User: A binder has to displace water from a surface that mixes charged, polar and greasy groups, and make up for the hydrogen bonds that this breaks. How does a 64-residue minibinder attempt that on nicotinate-nucleotide adenylyltransferase?

The target sequence is MRAVYPGSFNPPTIGHIAIVNSAIDHFGISELHLAISTVALGKEKLTVPSVADRVEILRRSLNQIPEASVLETRKQLIADIAEGYDLVILGADKWAQLHDLAFYKDQEHMTQCLRRLPKLAVAPRDGIAVPQEILLTVPEEINSISSSQVRRGKFEWMTKEAYEIGKDRGFWGIS

The starting binder is NLSEEEQKILAHVLELMEERGPKDEGVAFLIYRLLEEDYSEEFKEELEEFLEQFPDYDYDDYWD

The predicted pose of the binder on its target:
Amino acid sequence: MRAVYPGSFNPPTIGHIAIVNSAIDHFGISELHLAISTVALGKEKLTVPSVADRVEILRRSLNQIPEASVLETRKQLIADIAEGYDLVILGADKWAQLHDLAFYKDQEHMTQCLRRLPKLAVAPRDGIAVPQEILLTVPEEINSISSSQVRRGKFEWMTKEAYEIGKDRGFWGIS
Amino acid sequence: NLSEEEQKILAHVLELMEERGPKDEGVAFLIYRLLEEDYSEEFKEELEEFLEQFPDYDYDDYWD
Repeated sequence: MRAVYPGSFNPPTIGHIAIVNSAIDHFGISELHLAISTVALGKEKLTVPSVADRVEILRRSLNQIPEASVLETRKQLIADIAEGYDLVILGADKWAQLHDLAFYKDQEHMTQCLRRLPKLAVAPRDGIAVPQEILLTVPEEINSISSSQVRRGKFEWMTKEAYEIGKDRGFWGIS
Repeated sequence: NLSEEEQKILAHVLELMEERGPKDEGVAFLIYRLLEEDYSEEFKEELEEFLEQFPDYDYDDYWD
């Protein structure tokens, strides 16, 4: 079974790692790609850490998980990223976005993209209802963990590798 | 001249802007994705004019 987990991973968190391990164990995944898009959207001129830095840090955060590897992609839509995989892993926020017309050119485009999706595994997040048949069972304590909160100072949620490298290189405001 | 597809997409974008109010983050990112596609120059100029109404959004915050 080949699976893909699209995300920004900026930074990688203990939540991401728990989701990866839970998915591998539950589905018997042999090859799991954590996919980072290299296409910048929204006029942001400079990113620190760069995509290359994020790829390196994510790879190091996965060093104990032989089934997992990092994929760089220029694709932006989940249906495009997931093409050719047996399973796509999403956070609950991303699952809600799949059904938002603002992500598509029109209703027909949305319908076609949803039909192209492989099997879904959705990690829960506090306050978001997810159908039981697609829900991935994960440790309950990770349901509130997010990269955006890490960037606001919740550094204890970072992977050990992301924290050490980020501190050494001056990423994410670690002091 | 805009193609039939381009006209349909512009109408979709305008309808979303009306329904959600100005400055919806999802609509802004739809416009950014469309600007990366191989559409006519005239189409892209229309989309860029719409974007002037939006604040700058950070894509990484949107995907978190």

Model: The binder's first two helices lie against the target's stretch from Asp100 to Lys105, while its acidic, aromatic tail reaches the target's Arg54, Lys94 and Arg151. All structures and outcomes here are computed, and none comes from an assay. Each step mutates the incumbent, the best binder so far, and is compared with it.

User: The first step is Glu5→Asn + Leu16→Ala. Glu5 has no lasting target contact, and Leu16 rests against the target's Ala102. How would this change engagement?

Model: It weakens predicted engagement, so the starting binder stays. The variant has no reliable placement on the target. Alanine may be too short to reach the target's Ala102, though either mutation could be responsible.

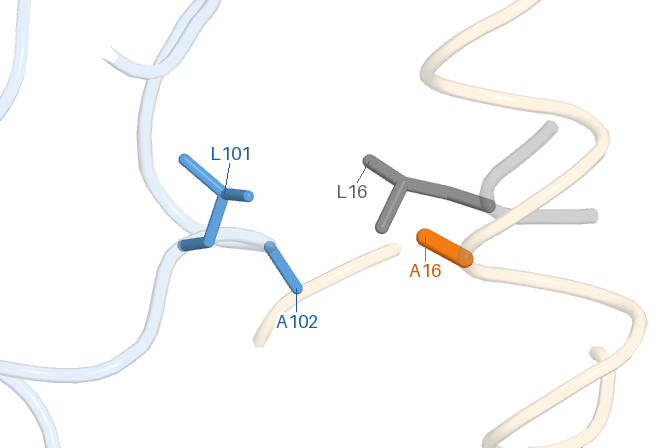
Leu16→Ala is shown near the target's Leu101 and Ala102, with the old side chain gray, the new one orange and target residues blue. These views use one predicted model apiece and draw its polar contacts as dashes; only those that persist from model to model count as bonds in the text.

User: Phe29 touches the target's Leu41, Glu37 pairs with its Lys105, and Tyr62 meets its Phe103. Is Phe29→Tyr + Glu37→Tyr + Tyr62→Met an improvement?

Model: No, it's a predicted step backward, with an uncertain binding geometry. Giving up a salt bridge and an aromatic ring together could explain it.

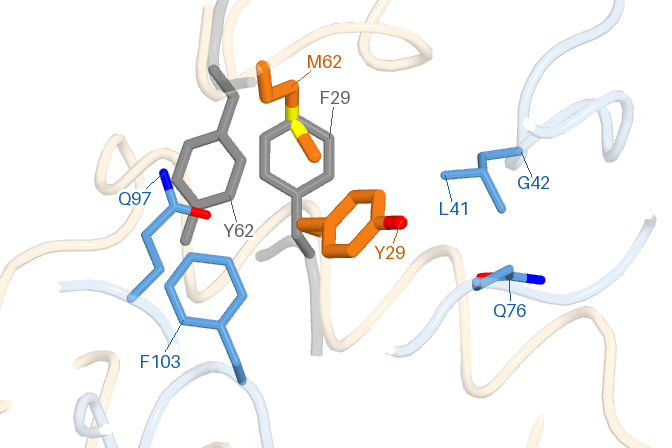
Phe29→Tyr and Tyr62→Met appear with the target's Leu41, Gln76, Gln97 and Phe103.

User: Lys8 has no stable partner, while Leu30 lies against the target's Ala102 and Tyr104. Does Lys8→Gly + Leu30→Val damage the interface?

Model: Yes, predicted binding suffers, and no dependable arrangement emerges. Glycine and valine both suit helices less well than the residues they replace, and valine has less reach.

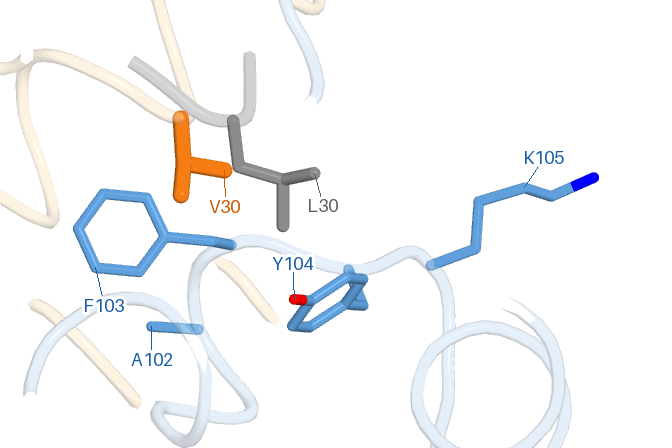
Leu30→Val is drawn beside target residues Ala102 through Lys105.

User: Ile9 leans on the target's Lys105. Is binding preserved with Ile9→Glu?

Model: No, it's predicted to fall, and the new contacts are unclear. Glutamate beside lysine sounds attractive, but lysine also has a long hydrocarbon stem, which isoleucine probably covers better.

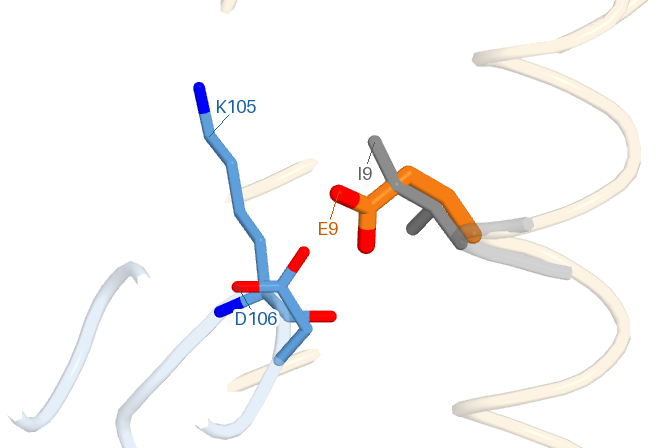
Ile9→Glu is overlaid on the earlier design's pose, near the target's Lys105 and Asp106.

User: Arg20 forms a salt bridge with the target's Asp100, and Leu34 contacts its Lys105. What does Arg20→Lys + Leu34→Tyr do to engagement?

Model: It weakens modelled engagement and leaves the placement unresolved. Lysine keeps the charge but lacks arginine's forked hydrogen-bonding tip, and tyrosine may fit poorly where leucine sits.

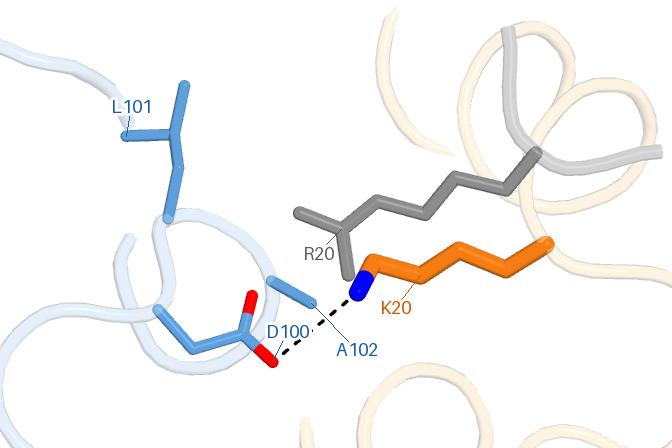
Arg20→Lys is shown with the target's Asp100, Leu101 and Ala102.

User: Tyr39 hydrogen-bonds to the same target lysine that Leu34 touches. Does Leu34→Glu + Tyr39→Trp improve on the incumbent?

Model: No, it's a computed setback, without a trustworthy geometry. Removing both a greasy contact and a hydroxyl plausibly disrupts the cradle around the target's Lys105.

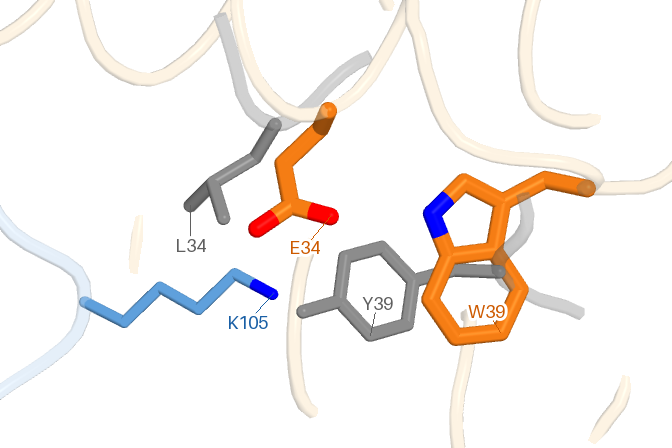
Leu34→Glu and Tyr39→Trp appear with the target's Lys105.

User: Lys23 and Asp56 sit in binder loops, neither with a persistent target contact. Does Lys23→Asp + Asp56→Glu harm the interface?

Model: No, it's predicted to benefit binding, and this becomes the incumbent. Asp23 has no regular partner, and Glu56 only grazes the target's Lys43. The binder's His12 gains a hydrogen bond to the target's Lys105 backbone, and the binder's Asp60 settles against the target's Ser8 and Asn10, while its Asp64 loses a salt bridge to the target's Arg151. Added negative charge may suit this lysine- and arginine-rich site, but the mutated residues' own contacts explain little.

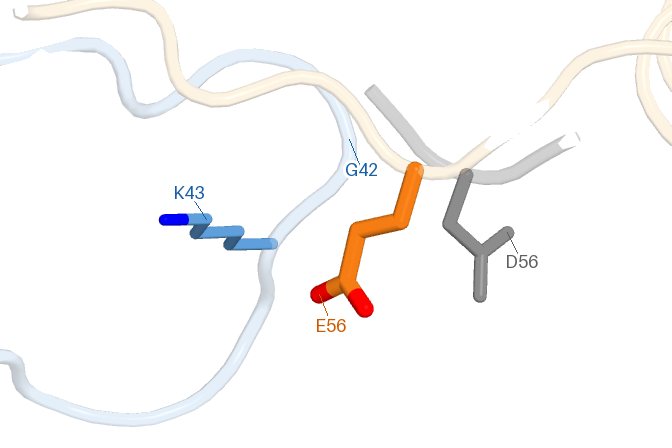
Asp56→Glu is drawn near the target's Gly42 and Lys43.

User: Phe29 now touches the target's Leu41, Gln76 and Phe103, and Leu30 its Tyr104 and Lys105. Asp64 hydrogen-bonds to its Arg125, Ser147 and Ser148. Does binding survive Phe29→Trp + Leu30→Ala + Asp64→Leu?

Model: It's predicted to be reduced, with no well-defined complex. Leucine cannot replace aspartate's side-chain hydrogen bonds, though the bulkier ring or the small alanine could also be at fault.

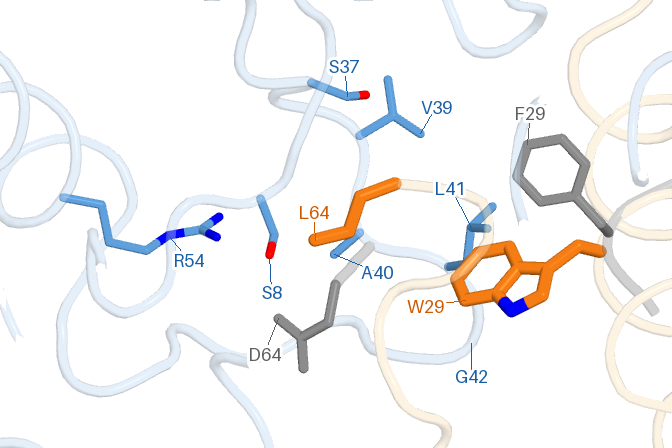
Asp64→Leu and Phe29→Trp are overlaid on the earlier design's pose, with target residues including Ser8, Leu41 and Arg54.

User: How would Leu34→Glu + Asp64→Asn change engagement, given Leu34's contact with the target's Lys105 and Asp64's with its serines?

Model: It greatly weakens predicted engagement, and the placement is doubtful. Asparagine keeps aspartate's shape without its charge, while glutamate puts a charge at a greasy contact. Both could contribute.

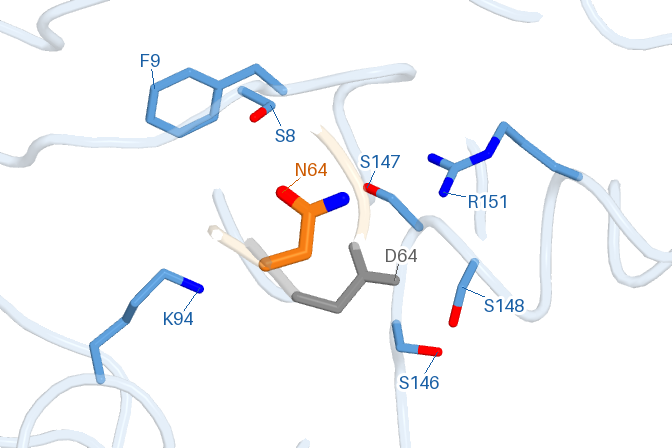
Asp64→Asn is shown with the target's Ser8, Lys94, Ser147, Ser148 and Arg151.

User: Leu34 and Glu37 both engage the target's Lys105, and Asp58 pairs with its Arg151. Is Leu34→Tyr + Glu37→Val + Asp58→Gln better than the incumbent?

Model: No, it's a large predicted step backward, with no credible docking arrangement. Neutralizing acids that pair with target cations is a plausible cause, alongside the reshaping of position 34.

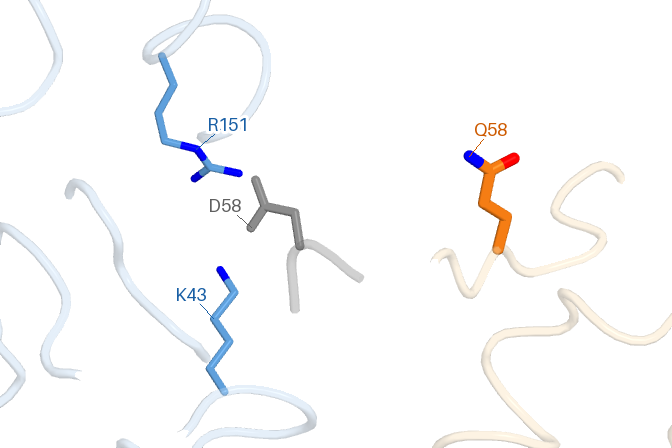
Asp58→Gln is overlaid on the earlier design's pose, near the target's Lys43 and Arg151.

User: Does Leu34→Met + Tyr39→Phe + Asp58→Ile damage the interface? Leu34 and Tyr39 contact the target's Lys105, and Asp58 its Arg151.

Model: Yes, binding is expected to suffer, and the geometry is again uncertain. Methionine stays greasy, but phenylalanine and isoleucine lack the oxygens needed for the old hydrogen bond and salt bridge, which may be the cost.

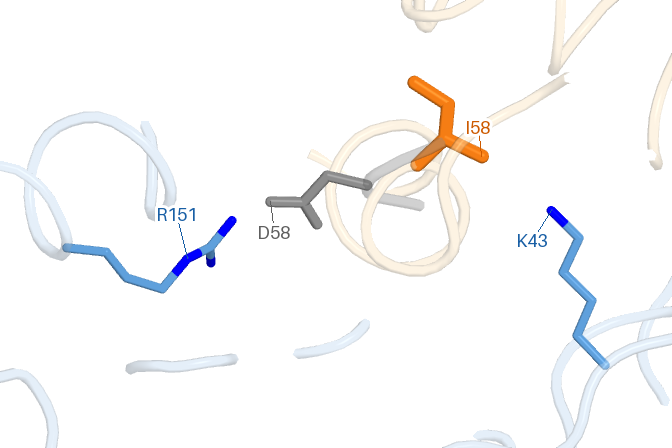
Asp58→Ile appears with the target's Lys43 and Arg151.

User: Arg33 lies along the target's Gln76 and Leu77 and hydrogen-bonds to its Phe103 backbone. Is binding preserved with Arg33→Tyr?

Model: Preserved and improved, by prediction, so Tyr33 is carried forward. It rests against the target's Leu77 and His109, and the binder's Phe29 now reaches that leucine too. A neutral ring probably covers this patch better than a flexible cation. That holds even though the binder's Glu37 parts from the target's Lys105, and its Tyr59 from the target's Leu41.

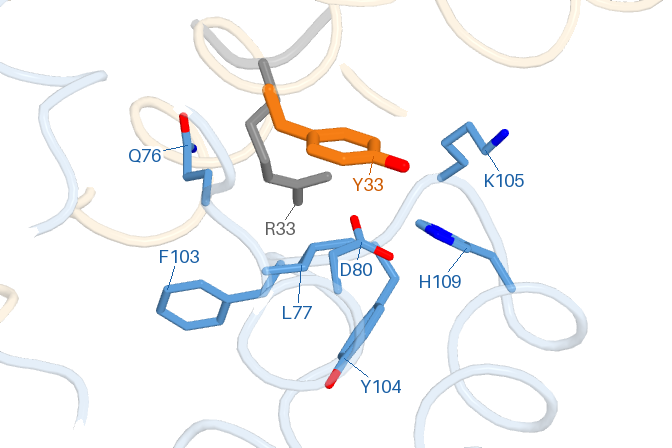
Arg33→Tyr is drawn with target residues including Gln76, Leu77, Asp80 and His109.

User: Leu51 and Tyr57 have no consistent target contacts, and Tyr59 touches the target's Ala40. How would Leu51→Lys + Tyr57→Phe + Tyr59→Phe affect engagement?

Model: It strengthens predicted engagement, and all three are kept. Phe59 meets the target's Val39 as well as Ala40, while Lys51 and Phe57 find no steady partners. The binder's Tyr33 now touches the target's Lys105, and the binder's Glu37 regains its salt bridge there. A ring without a hydroxyl may suit that nonpolar spot, but no single mutation can take the credit.

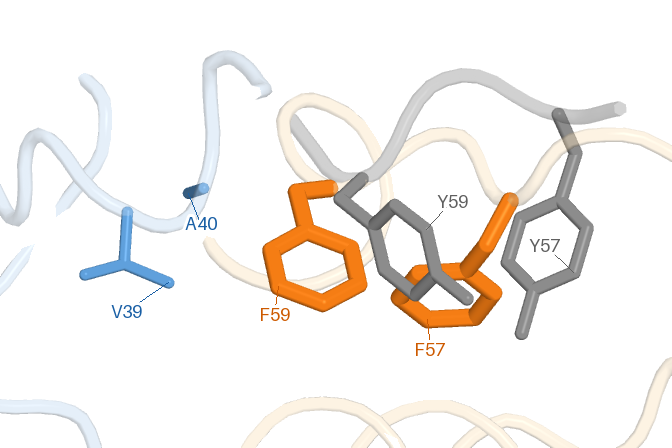
Tyr59→Phe and Tyr57→Phe are shown with the target's Val39 and Ala40.

User: Leu16 still sits on the target's Ala102, and Asp61 pairs with its Arg151. Is Leu16→Ile + Asp61→Gln an improvement?

Model: No, it's predicted to be on par, so the incumbent stays. Ile16 keeps the alanine contact, while Gln61 only brushes the target's Lys94, Arg151 and Arg152. The binder's Leu30 and His12 gain contacts, but its Glu37 loses the salt bridge. These changes may cancel, and Asp61's charge seems dispensable here.

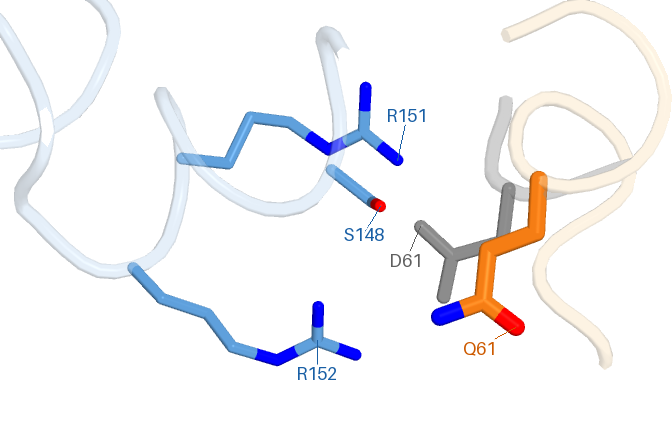
Asp61→Gln appears near the target's Ser148, Arg151 and Arg152.

User: With Leu16 against the target's Ala102 and Leu30 against its Tyr104, does Leu16→Met + Leu30→Asn hurt the interface?

Model: No, predicted binding benefits, and this is the new incumbent. Met16 keeps the alanine contact. Asn30 hydrogen-bonds to the backbone of the target's Ala102 and Tyr104 and nestles against its Phe103 and Tyr104. The binder's Tyr33 and Trp63 gain hydrogen bonds to the target's Asp80 and Gln76 respectively, though the binder's Glu36 loses a salt bridge to the target's Arg74. An amide can satisfy backbone groups as leucine, valine and alanine cannot, which may explain the gain, although methionine could share in it.

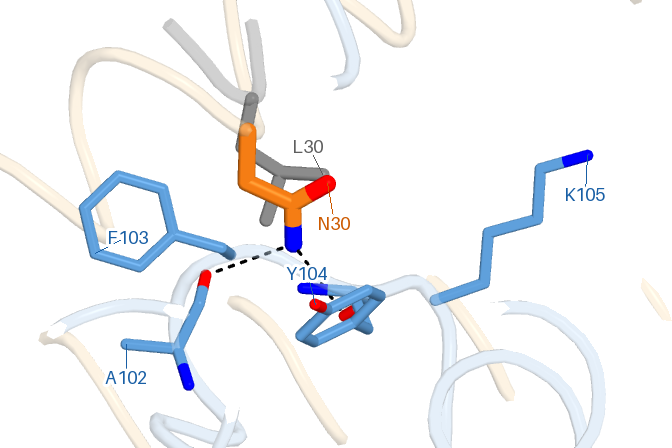
Leu30→Asn is drawn beside target residues Ala102 through Lys105.

User: Phe29 now spans the target's Gln76, Leu77 and Phe103. Is binding preserved with Phe29→Leu?

Model: No, computed binding is reduced. Of those partners, Leu29 reaches only Phe103, and the hydrogen bonds just gained by the binder's Tyr33 and Trp63 disappear. New salt bridges elsewhere don't compensate. The phenyl ring's size and shape probably help seat its neighbours.

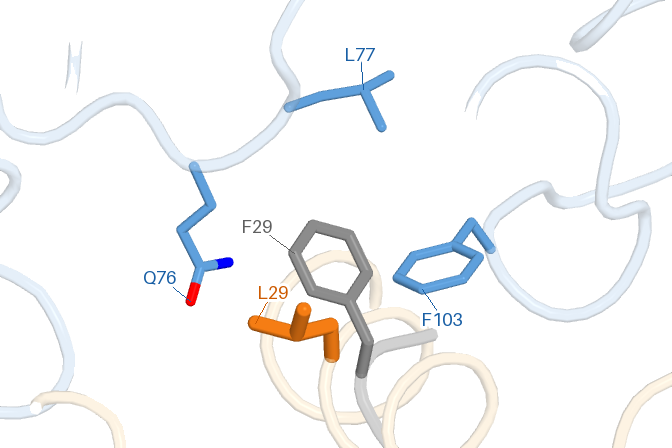
Phe29→Leu is shown with the target's Gln76, Leu77 and Phe103.

User: Gly26 lightly skims the target's Ala102 and Phe103, and Phe29 has those same partners as before the leucine step. How would Gly26→Asn + Phe29→Tyr change engagement?

Model: It sharply weakens predicted engagement. Asn26 presses against the target's Gln97, Asp100, Ala102 and Phe103, hydrogen-bonding to the aspartate. Tyr29 bonds to the target's Gln76 backbone but leaves its Leu77. Meanwhile, the binder's Glu25 and Tyr33 lose hydrogen bonds to the target's Gln97 and Asp80 respectively. Added bulk at either position may pry the helix out of place, so new bonds need not mean a better fit.

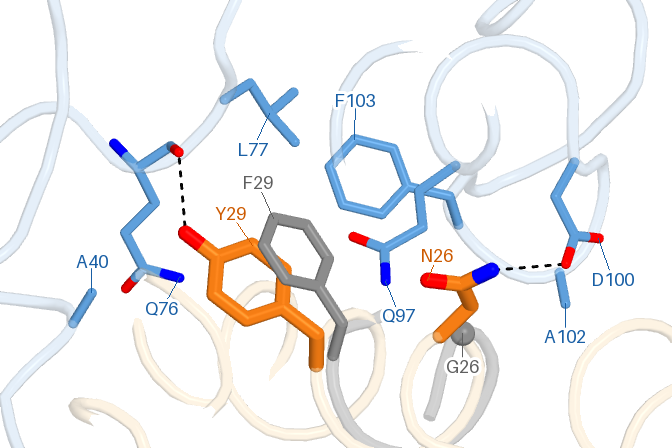
Phe29→Tyr and Gly26→Asn appear with target residues including Gln76, Leu77, Gln97, Asp100 and Phe103.

User: Which design is best overall?

Model: It is the one carrying Leu16→Met + Lys23→Asp + Leu30→Asn + Arg33→Tyr + Leu51→Lys + Asp56→Glu + Tyr57→Phe + Tyr59→Phe. It is predicted to bind far better than the start, with a well-defined interface.

Its sequence is NLSEEEQKILAHVLEMMEERGPDDEGVAFNIYYLLEEDYSEEFKEELEEFKEQFPEFDFDDYWD

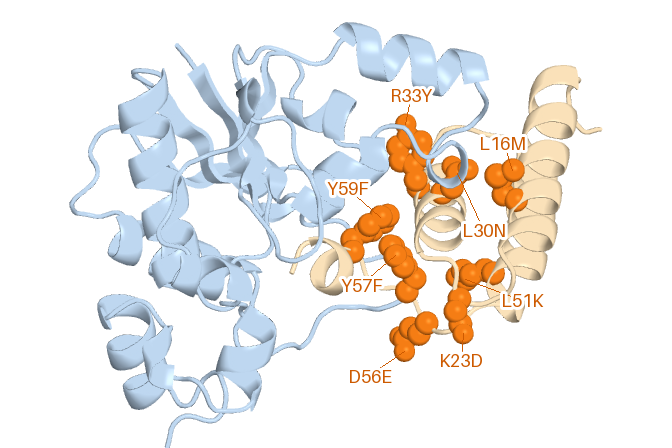
The whole final complex shows the target in pale blue and the binder in pale orange, with side chains that differ from the start as orange spheres.

User: What does this target want from a binder?

Model: The predictions favor rings over its nonpolar patches. The binder's Phe29 and Tyr33 cover the target's Leu77, with the phenylalanine also reaching Phe103, and single mutations support both choices. In the tail, Phe59 meets the target's Val39, Tyr62 its Phe103, and Trp63 its Pro6, Ile78 and Ile81, although Trp63 is never varied.

Along the target's Asp100 to Lys105 stretch, they favor backbone hydrogen bonds from the binder's His12 and Asn30, a sizeable nonpolar residue at 16, and Arg20 opposite the target's aspartate. The target's Lys105 appears to want greasy neighbours, the binder's Ile9 and Leu34, along with polar ones, Glu37 and Tyr39. Binder acids at 56, 58, 60 and 64 pair with the target's Lys43, Lys45, Arg54 and Arg151, respectively.

The predictions disfavor glutamate at binder position 9 and leucine at 29. More tentatively, since these come only in combinations, they argue against enlarging Gly26 or Phe29, replacing Leu34, and removing the charge from Glu37, Asp58 or Asp64.